Researcher: How can a nanobody cover the oily side chains of a site made of helices and loops while also satisfying the histidines, glutamines and charged groups among them? The target is an archaeal MIP18 family-like domain-containing protein.

Target sequence: MPTEKEVIAALKQIIDPHSNISVYEMGLISELKVSKSSVSLTFRPTSQFCPLGVQLAHNIQRRLKQLKGTEKADVKVIGHVHEQMINKSLSEV

Starting nanobody: EVQLVESGGGLVQAGGSLRLFCAASGFTFSYYSDSWLRQAPGKRREWVALIDDDGSTKYADSVKDRFTISRDNAKNTVSLQMNSLKPEDTAIYFCARFVIYIGGELVPARYYWGQGTQVTVSS

In silico complex, binder last:
Amino acid sequence: MPTEKEVIAALKQIIDPHSNISVYEMGLISELKVSKSSVSLTFRPTSQFCPLGVQLAHNIQRRLKQLKGTEKADVKVIGHVHEQMINKSLSEV
Amino acid sequence: EVQLVESGGGLVQAGGSLRLFCAASGFTFSYYSDSWLRQAPGKRREWVALIDDDGSTKYADSVKDRFTISRDNAKNTVSLQMNSLKPEDTAIYFCARFVIYIGGELVPARYYWGQGTQVTVSS
Repeated sequence: MPTEKEVIAALKQIIDPHSNISVYEMGLISELKVSKSSVSLTFRPTSQFCPLGVQLAHNIQRRLKQLKGTEKADVKVIGHVHEQMINKSLSEV
Repeated sequence: EVQLVESGGGLVQAGGSLRLFCAASGFTFSYYSDSWLRQAPGKRREWVALIDDDGSTKYADSVKDRFTISRDNAKNTVSLQMNSLKPEDTAIYFCARFVIYIGGELVPARYYWGQGTQVTVSS
């Protein structure tokens, strides 16, 4: 199963290209929960309009699913004008 | 050849009403979120109103209760009804379509933009 340490290490590798700092170190991640085979978190993009926020959210989800023992990665986006559509896209297989 | 074309802009007196239209063409099957944004001279482009794929709507606080966004899927148009207009509503209004699916497949998210239509509200 994934550990919180492994999850945080993965998030530190996902770089916001505007700041060149990871999504974790920028404080864009909240409500991180790690369980037996799943990870959930909330991601707040730096801009309410930015299409890159969508790509970052999907990259986060993909990276977390790649961690050994992780079957489900729930990424919720807040603070984007299109968050409803983005969250729908993150929930589809 | 994806296109969004705005129309319906013009000059109107304060307190008046205006209806903007955005005609969309060239899109394949997908779901998307449509919005209106505006840019006043010397200011950053700001979000005004949004209508999501399921028809739910959101508005900027500055236009709430005065503006109404709607969509006609049969005509492939999005409209913005603007009531109780104020001089501070003067701007170029852009319609935008936010797309993350084309043909049922996830694509890099992007906006498609119209060229804009001028709205001028005189006092």

Modeller: The structures and outcomes here all come from computation, with nothing measured at the bench. Residues are numbered sequentially along each chain, rather than by an antibody scheme. Each candidate is built on the best design so far and compared with it.

Researcher: What does F98R in the binder's CDR3 do?

Modeller: The calculation strongly disfavors it. F98 rests against target P51, V54, H82 and M85, whereas arginine yields no reliable binding arrangement. A charge probably fits poorly in this largely nonpolar patch.

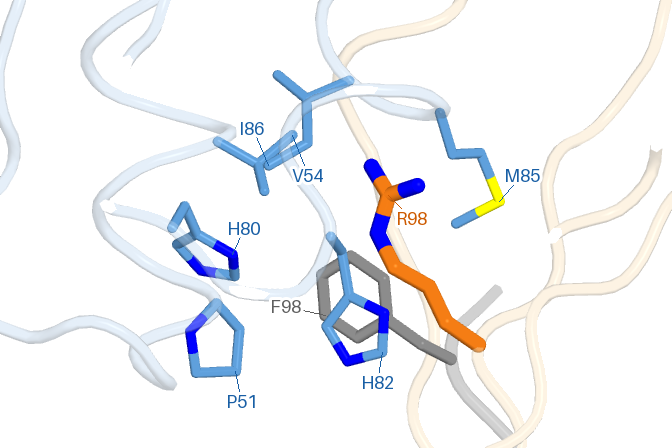
F98R overlaid on the earlier pose, with the old side chain gray, the new one orange, and target residues including P51, V54, H82 and M85 blue. The close-ups each come from a single predicted structure, whose polar contacts are dashed; the text follows the consensus of the predictions, so the two can differ.

Researcher: And the small, uncharged alternative, F98S?

Modeller: It is also strongly disfavored, and the binder cannot be placed with confidence. Serine adds no charge, so losing the ring's broad packing surface may be the shared problem.

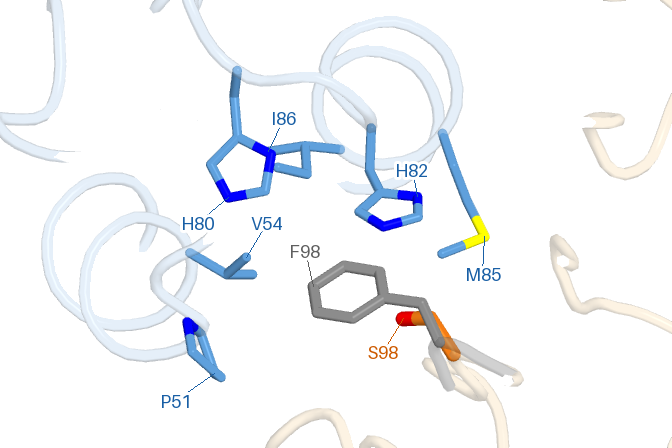
F98S overlaid on the earlier pose, near target P51, V54, H82 and M85.

Researcher: What about Y111W, also in CDR3?

Modeller: That mutation is disfavored. Y111 lies against target F49, P51 and H82, hydrogen bonding to H82 and the F49 backbone. Tryptophan leaves the pose uncertain, perhaps because it is bulkier and lacks the hydroxyl.

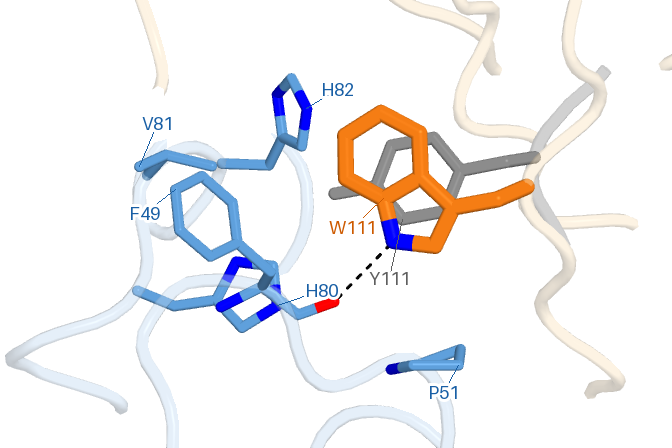
Y111W beside target F49, P51 and H82.

Researcher: Suppose S56H in CDR2 comes with L106E in CDR3?

Modeller: The calculation favors the pair, which becomes the best design so far. Binder position 56 trades a hydrogen bond to target Q84 for packing against it, while E106 gives up leucine's contact with target H58. Elsewhere, binder D54 gains a salt bridge to target K88, binder Y31 and S33 gain packing against target S89 and H82 respectively, and framework L37 loses target F49. Neither mutation can be credited alone.

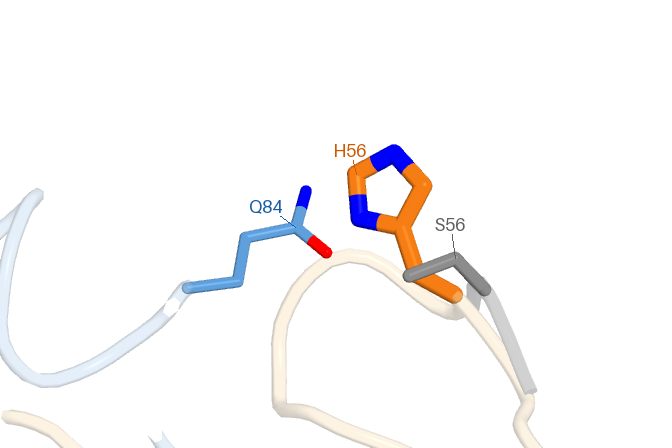
S56H beside target Q84.

Researcher: How does F98S fare on this background?

Modeller: Again it is strongly disfavored. The ring now reaches target H80 as well as its earlier partners, and serine still gives no dependable pose.

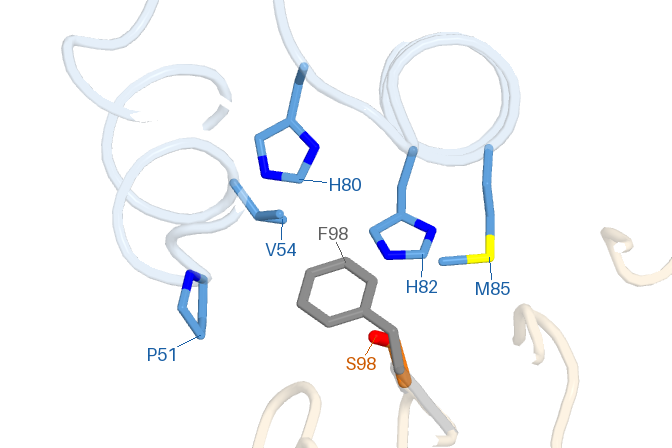
F98S overlaid on the earlier pose, near target P51, V54, H80, H82 and M85.

Researcher: What of S33K in CDR1 with D54T in CDR2?

Modeller: This candidate is heavily disfavored, with no trustworthy placement. S33 normally hydrogen bonds to target H82 and nestles against H82 and M85, while D54 pairs with target K88. Lysine may crowd the former spot and threonine removes a charge, but their effects cannot be separated.

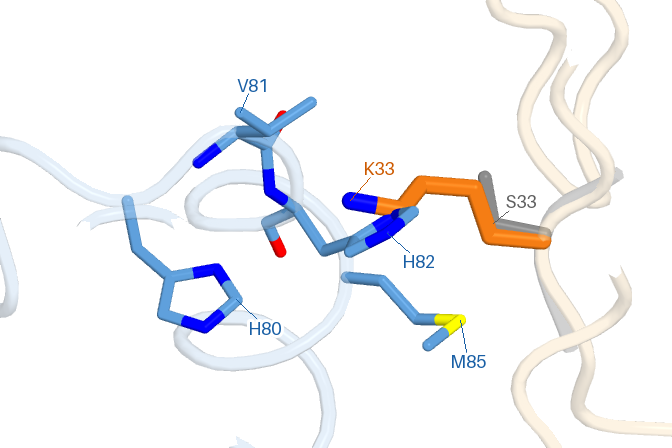
S33K overlaid on the earlier pose, near target H80, V81, H82 and M85.

Researcher: And F98L with V107L, keeping both CDR3 positions hydrophobic?

Modeller: The calculation disfavors them by a wide margin. Beforehand, F98 covers its patch and V107 touches target H58; afterward, the arrangement is uncertain. Hydrophobicity alone may not replace the ring, though V107L could contribute.

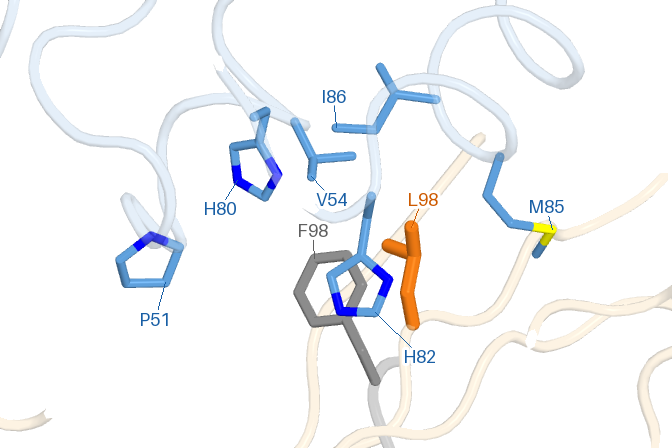
F98L among target P51, V54, H82 and M85.

Researcher: What happens with D54Y plus E105D in CDR3?

Modeller: They are disfavored. Tyrosine touches target K88 but cannot keep the salt bridge. D105 retains both the packing and the backbone hydrogen bond that E105 makes with target R62, so the lost charge pair seems the likelier cause.

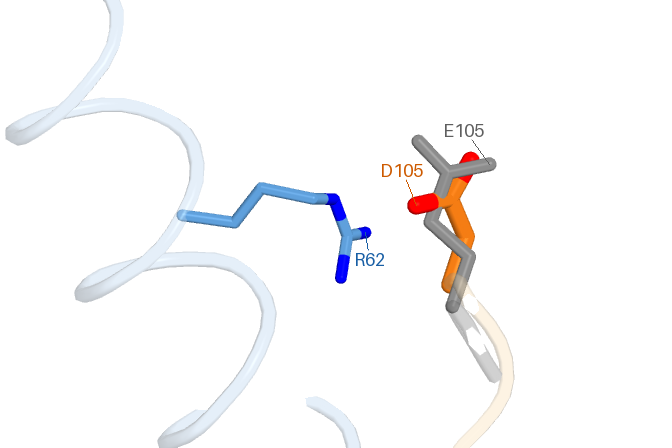
E105D beside target R62.

Researcher: How about L50F in CDR2?

Modeller: It comes out disfavored. L50 sits against target V81, and phenylalanine leaves the docking unresolved. The larger, rigid ring may not fit there.

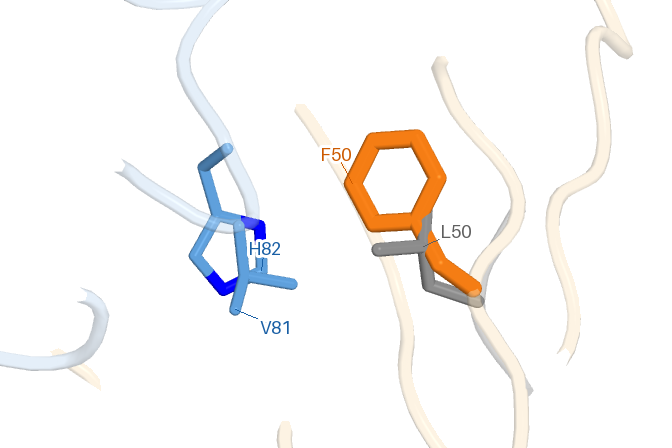
L50F overlaid on the earlier pose, near target V81 and H82.

Researcher: And L50R?

Modeller: The calculation disfavors that too. The binder adopts a different pose, in which R50 hydrogen bonds to the backbone of target M26 and touches target T46. New contacts need not mean a better interface, and both replacements suggest that leucine's size and nonpolar character suit target V81.

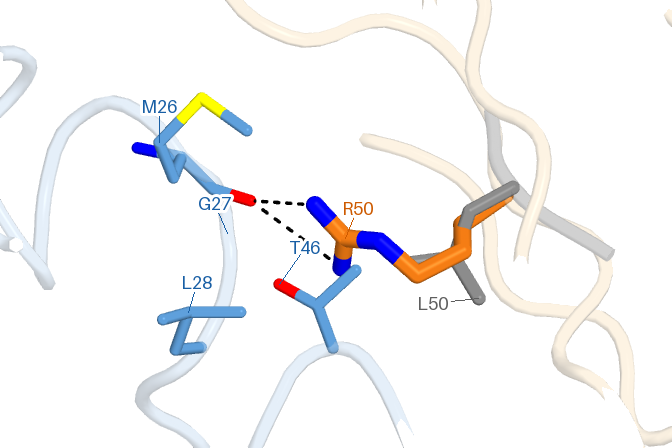
L50R with the old binder overlaid on the new pose, near target M26, G27, L28 and T46.

Researcher: What does S30R do in CDR1?

Modeller: It is favored and is carried forward. S30 has no consistent partner, whereas arginine forms a salt bridge with target E92. Its length and positive charge plausibly let it engage an acid that serine leaves alone.

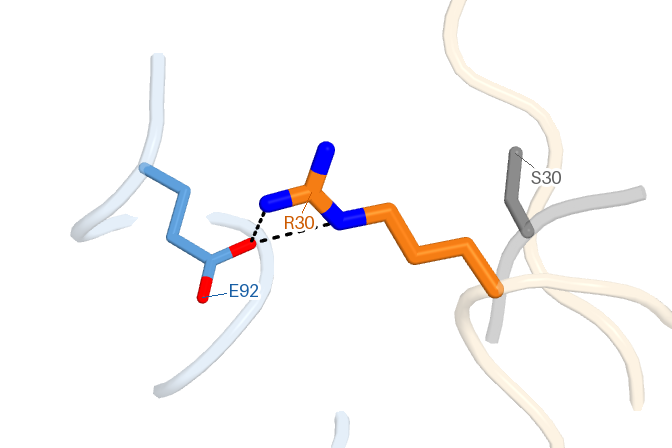
S30R beside target E92.

Researcher: What about Y31N in CDR1 with E106S in CDR3?

Modeller: That combination is disfavored. Y31 spans target M85, K88, S89 and E92 and hydrogen bonds to E92, but asparagine only grazes M85. Binder R30 also loses its salt bridge, and binder S33 and F98 lose contact with target M85. Either residue at 106 merely brushes target Q55, so I suspect the missing tyrosine.

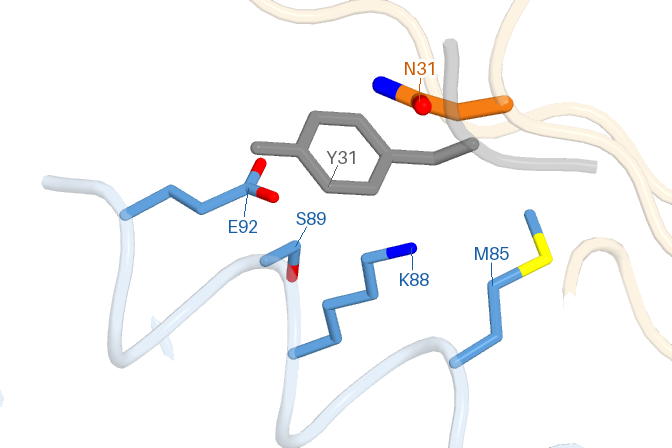
Y31N beside target M85, K88, S89 and E92.

Researcher: And P108T in CDR3?

Modeller: The calculation strongly favors it, making this the best design so far. Proline and threonine both make only marginal contact with target Q55, and binder E105 loses a backbone hydrogen bond to that residue. The contacts do not explain the gain.

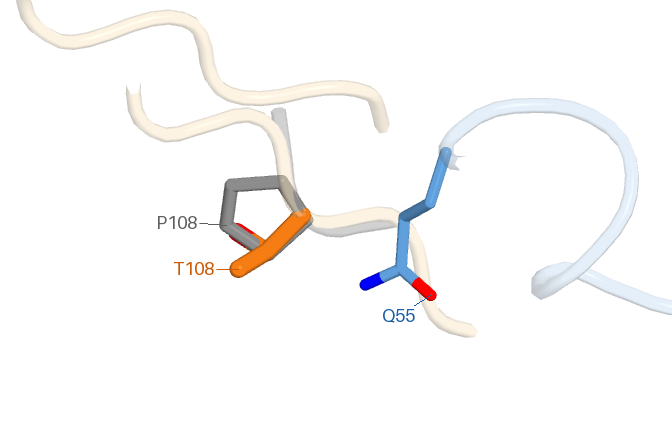
P108T beside target Q55.

Researcher: How do D54T and K58N fare together in CDR2?

Modeller: They are disfavored. T54 still touches target K88, without the salt bridge, and N58 loses lysine's hydrogen bond to the backbone of target V81. Either the missing charge pair or the shorter reach could matter.

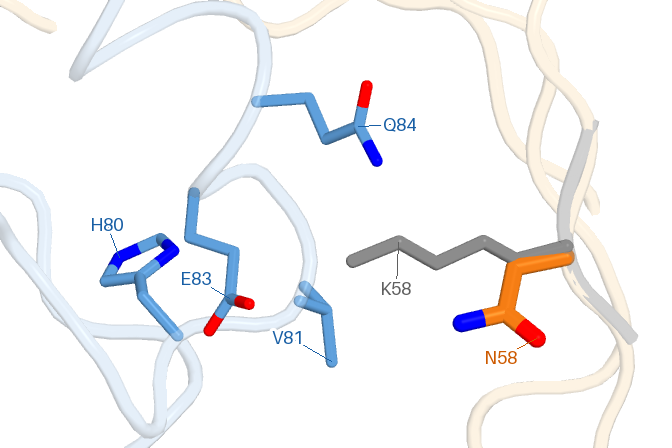
K58N near target H80, V81, E83 and Q84.

Researcher: What if Y31F removes just the hydroxyl?

Modeller: That mutation is disfavored. Phenylalanine lies against target M85, K88, S89 and E92 but cannot hydrogen bond to E92. Since the packing survives, the hydroxyl appears to contribute in its own right.

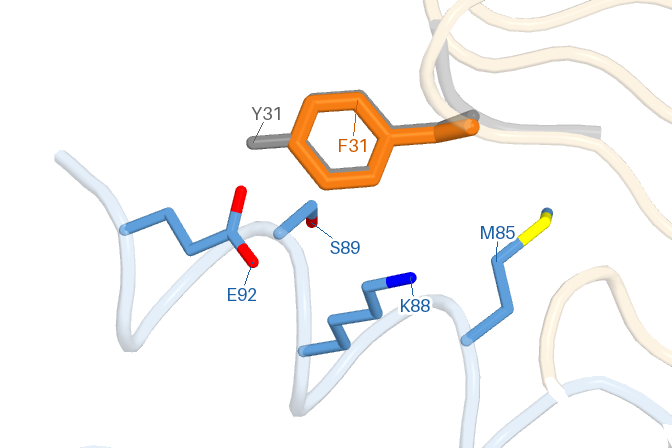
Y31F beside target M85, K88, S89 and E92.

Researcher: And reversing a charge with D54K?

Modeller: The calculation disfavors the reversal. Packing and a salt bridge with target K88 dwindle to a glancing contact, as expected between like charges. Binder H56 and E105 also lose packing against target Q84 and R62 respectively. Binder L50 gains target H82, and binder R30 is no longer close to the positive target K88, but these apparently do not compensate.

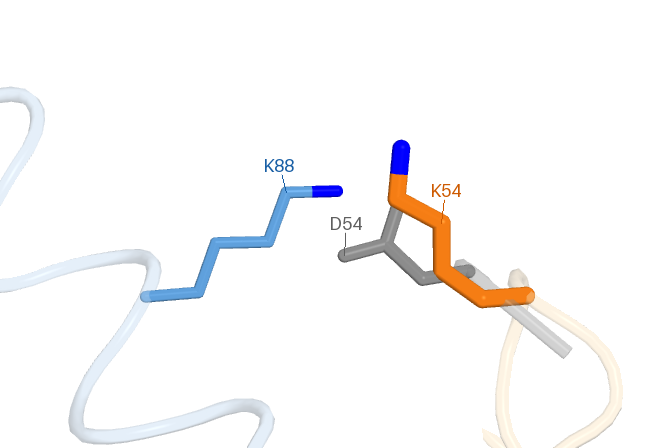
D54K beside target K88.

Researcher: What about Y31F combined with H56N in CDR2?

Modeller: This candidate is disfavored. F31 again lacks the hydrogen bond to target E92. N56 keeps histidine's hydrogen bond to target Q84 but not its packing, and binder E105 stops packing against target R62. Because Y31F is disfavored alone, the effect of H56N remains unclear.

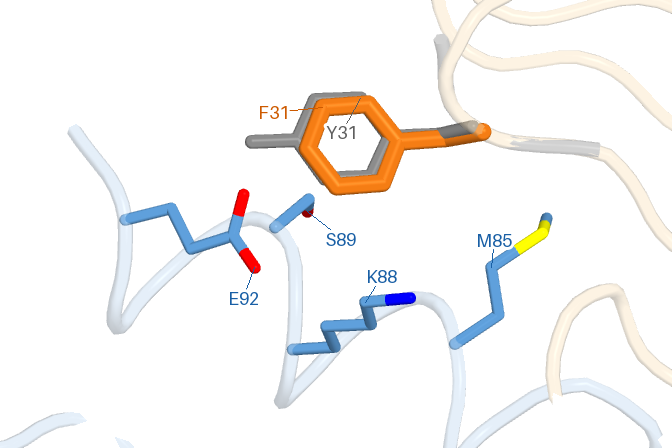
Y31F near target M85, K88, S89 and E92.

Researcher: What does D52P do in CDR2?

Modeller: It is disfavored. Both residues only skim target Q84, yet binder L50 loses target V81 and binder D54 loses its salt bridge to target K88. Binder R30's like-charge approach to that lysine also disappears. Proline may reshape the loop and displace its neighbors.

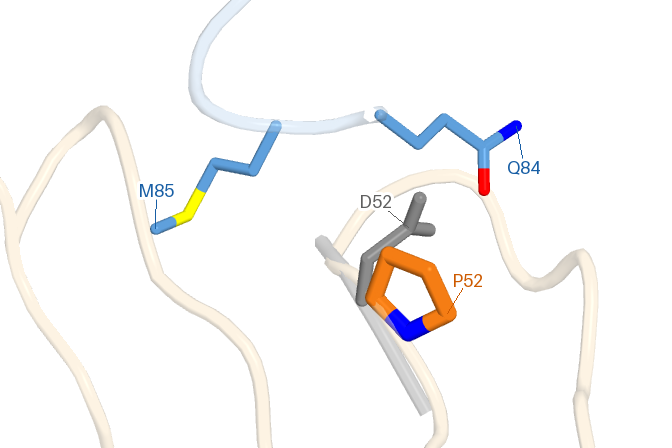
D52P near target Q84 and M85.

Researcher: Which design comes out best overall?

Modeller: The one carrying S30R, S56H, L106E and P108T. The calculation strongly favors it over the start, and its interface is predicted with confidence.

Final sequence: EVQLVESGGGLVQAGGSLRLFCAASGFTFRYYSDSWLRQAPGKRREWVALIDDDGHTKYADSVKDRFTISRDNAKNTVSLQMNSLKPEDTAIYFCARFVIYIGGEEVTARYYWGQGTQVTVSS

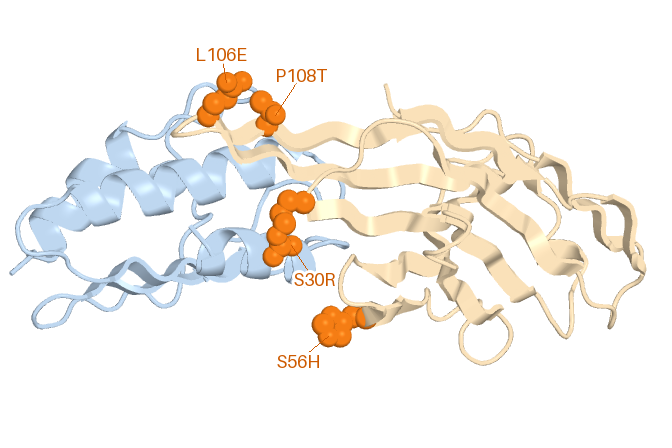
The whole final complex, with the target pale blue, the binder pale orange and side chains that differ from the start as orange spheres.

Researcher: So what does this target want from a binder?

Modeller: The predictions favor aromatic cover for its nonpolar surface: binder F98 over target P51, V54, H82 and M85, and binder Y111 against target F49 and P51 with a hydrogen bond to H82. At binder position 31 they favor tyrosine, combining packing with a hydrogen bond to target E92, and at 50 leucine, against target V81.

Around these, they favor complementary charges, with binder R30 facing target E92 and binder D54 joining D53 at target K88. Binder S33, H56 and K58 supply hydrogen bonds to target H82, Q84 and the V81 backbone, though no candidate isolates their contributions. Threonine is preferred over proline at binder position 108, for reasons the contacts leave open.

In the binder, the predictions argue against removing the ring at 98, enlarging 50 or 111, dropping the hydroxyl at 31 or the acid at 54, and placing proline at 52.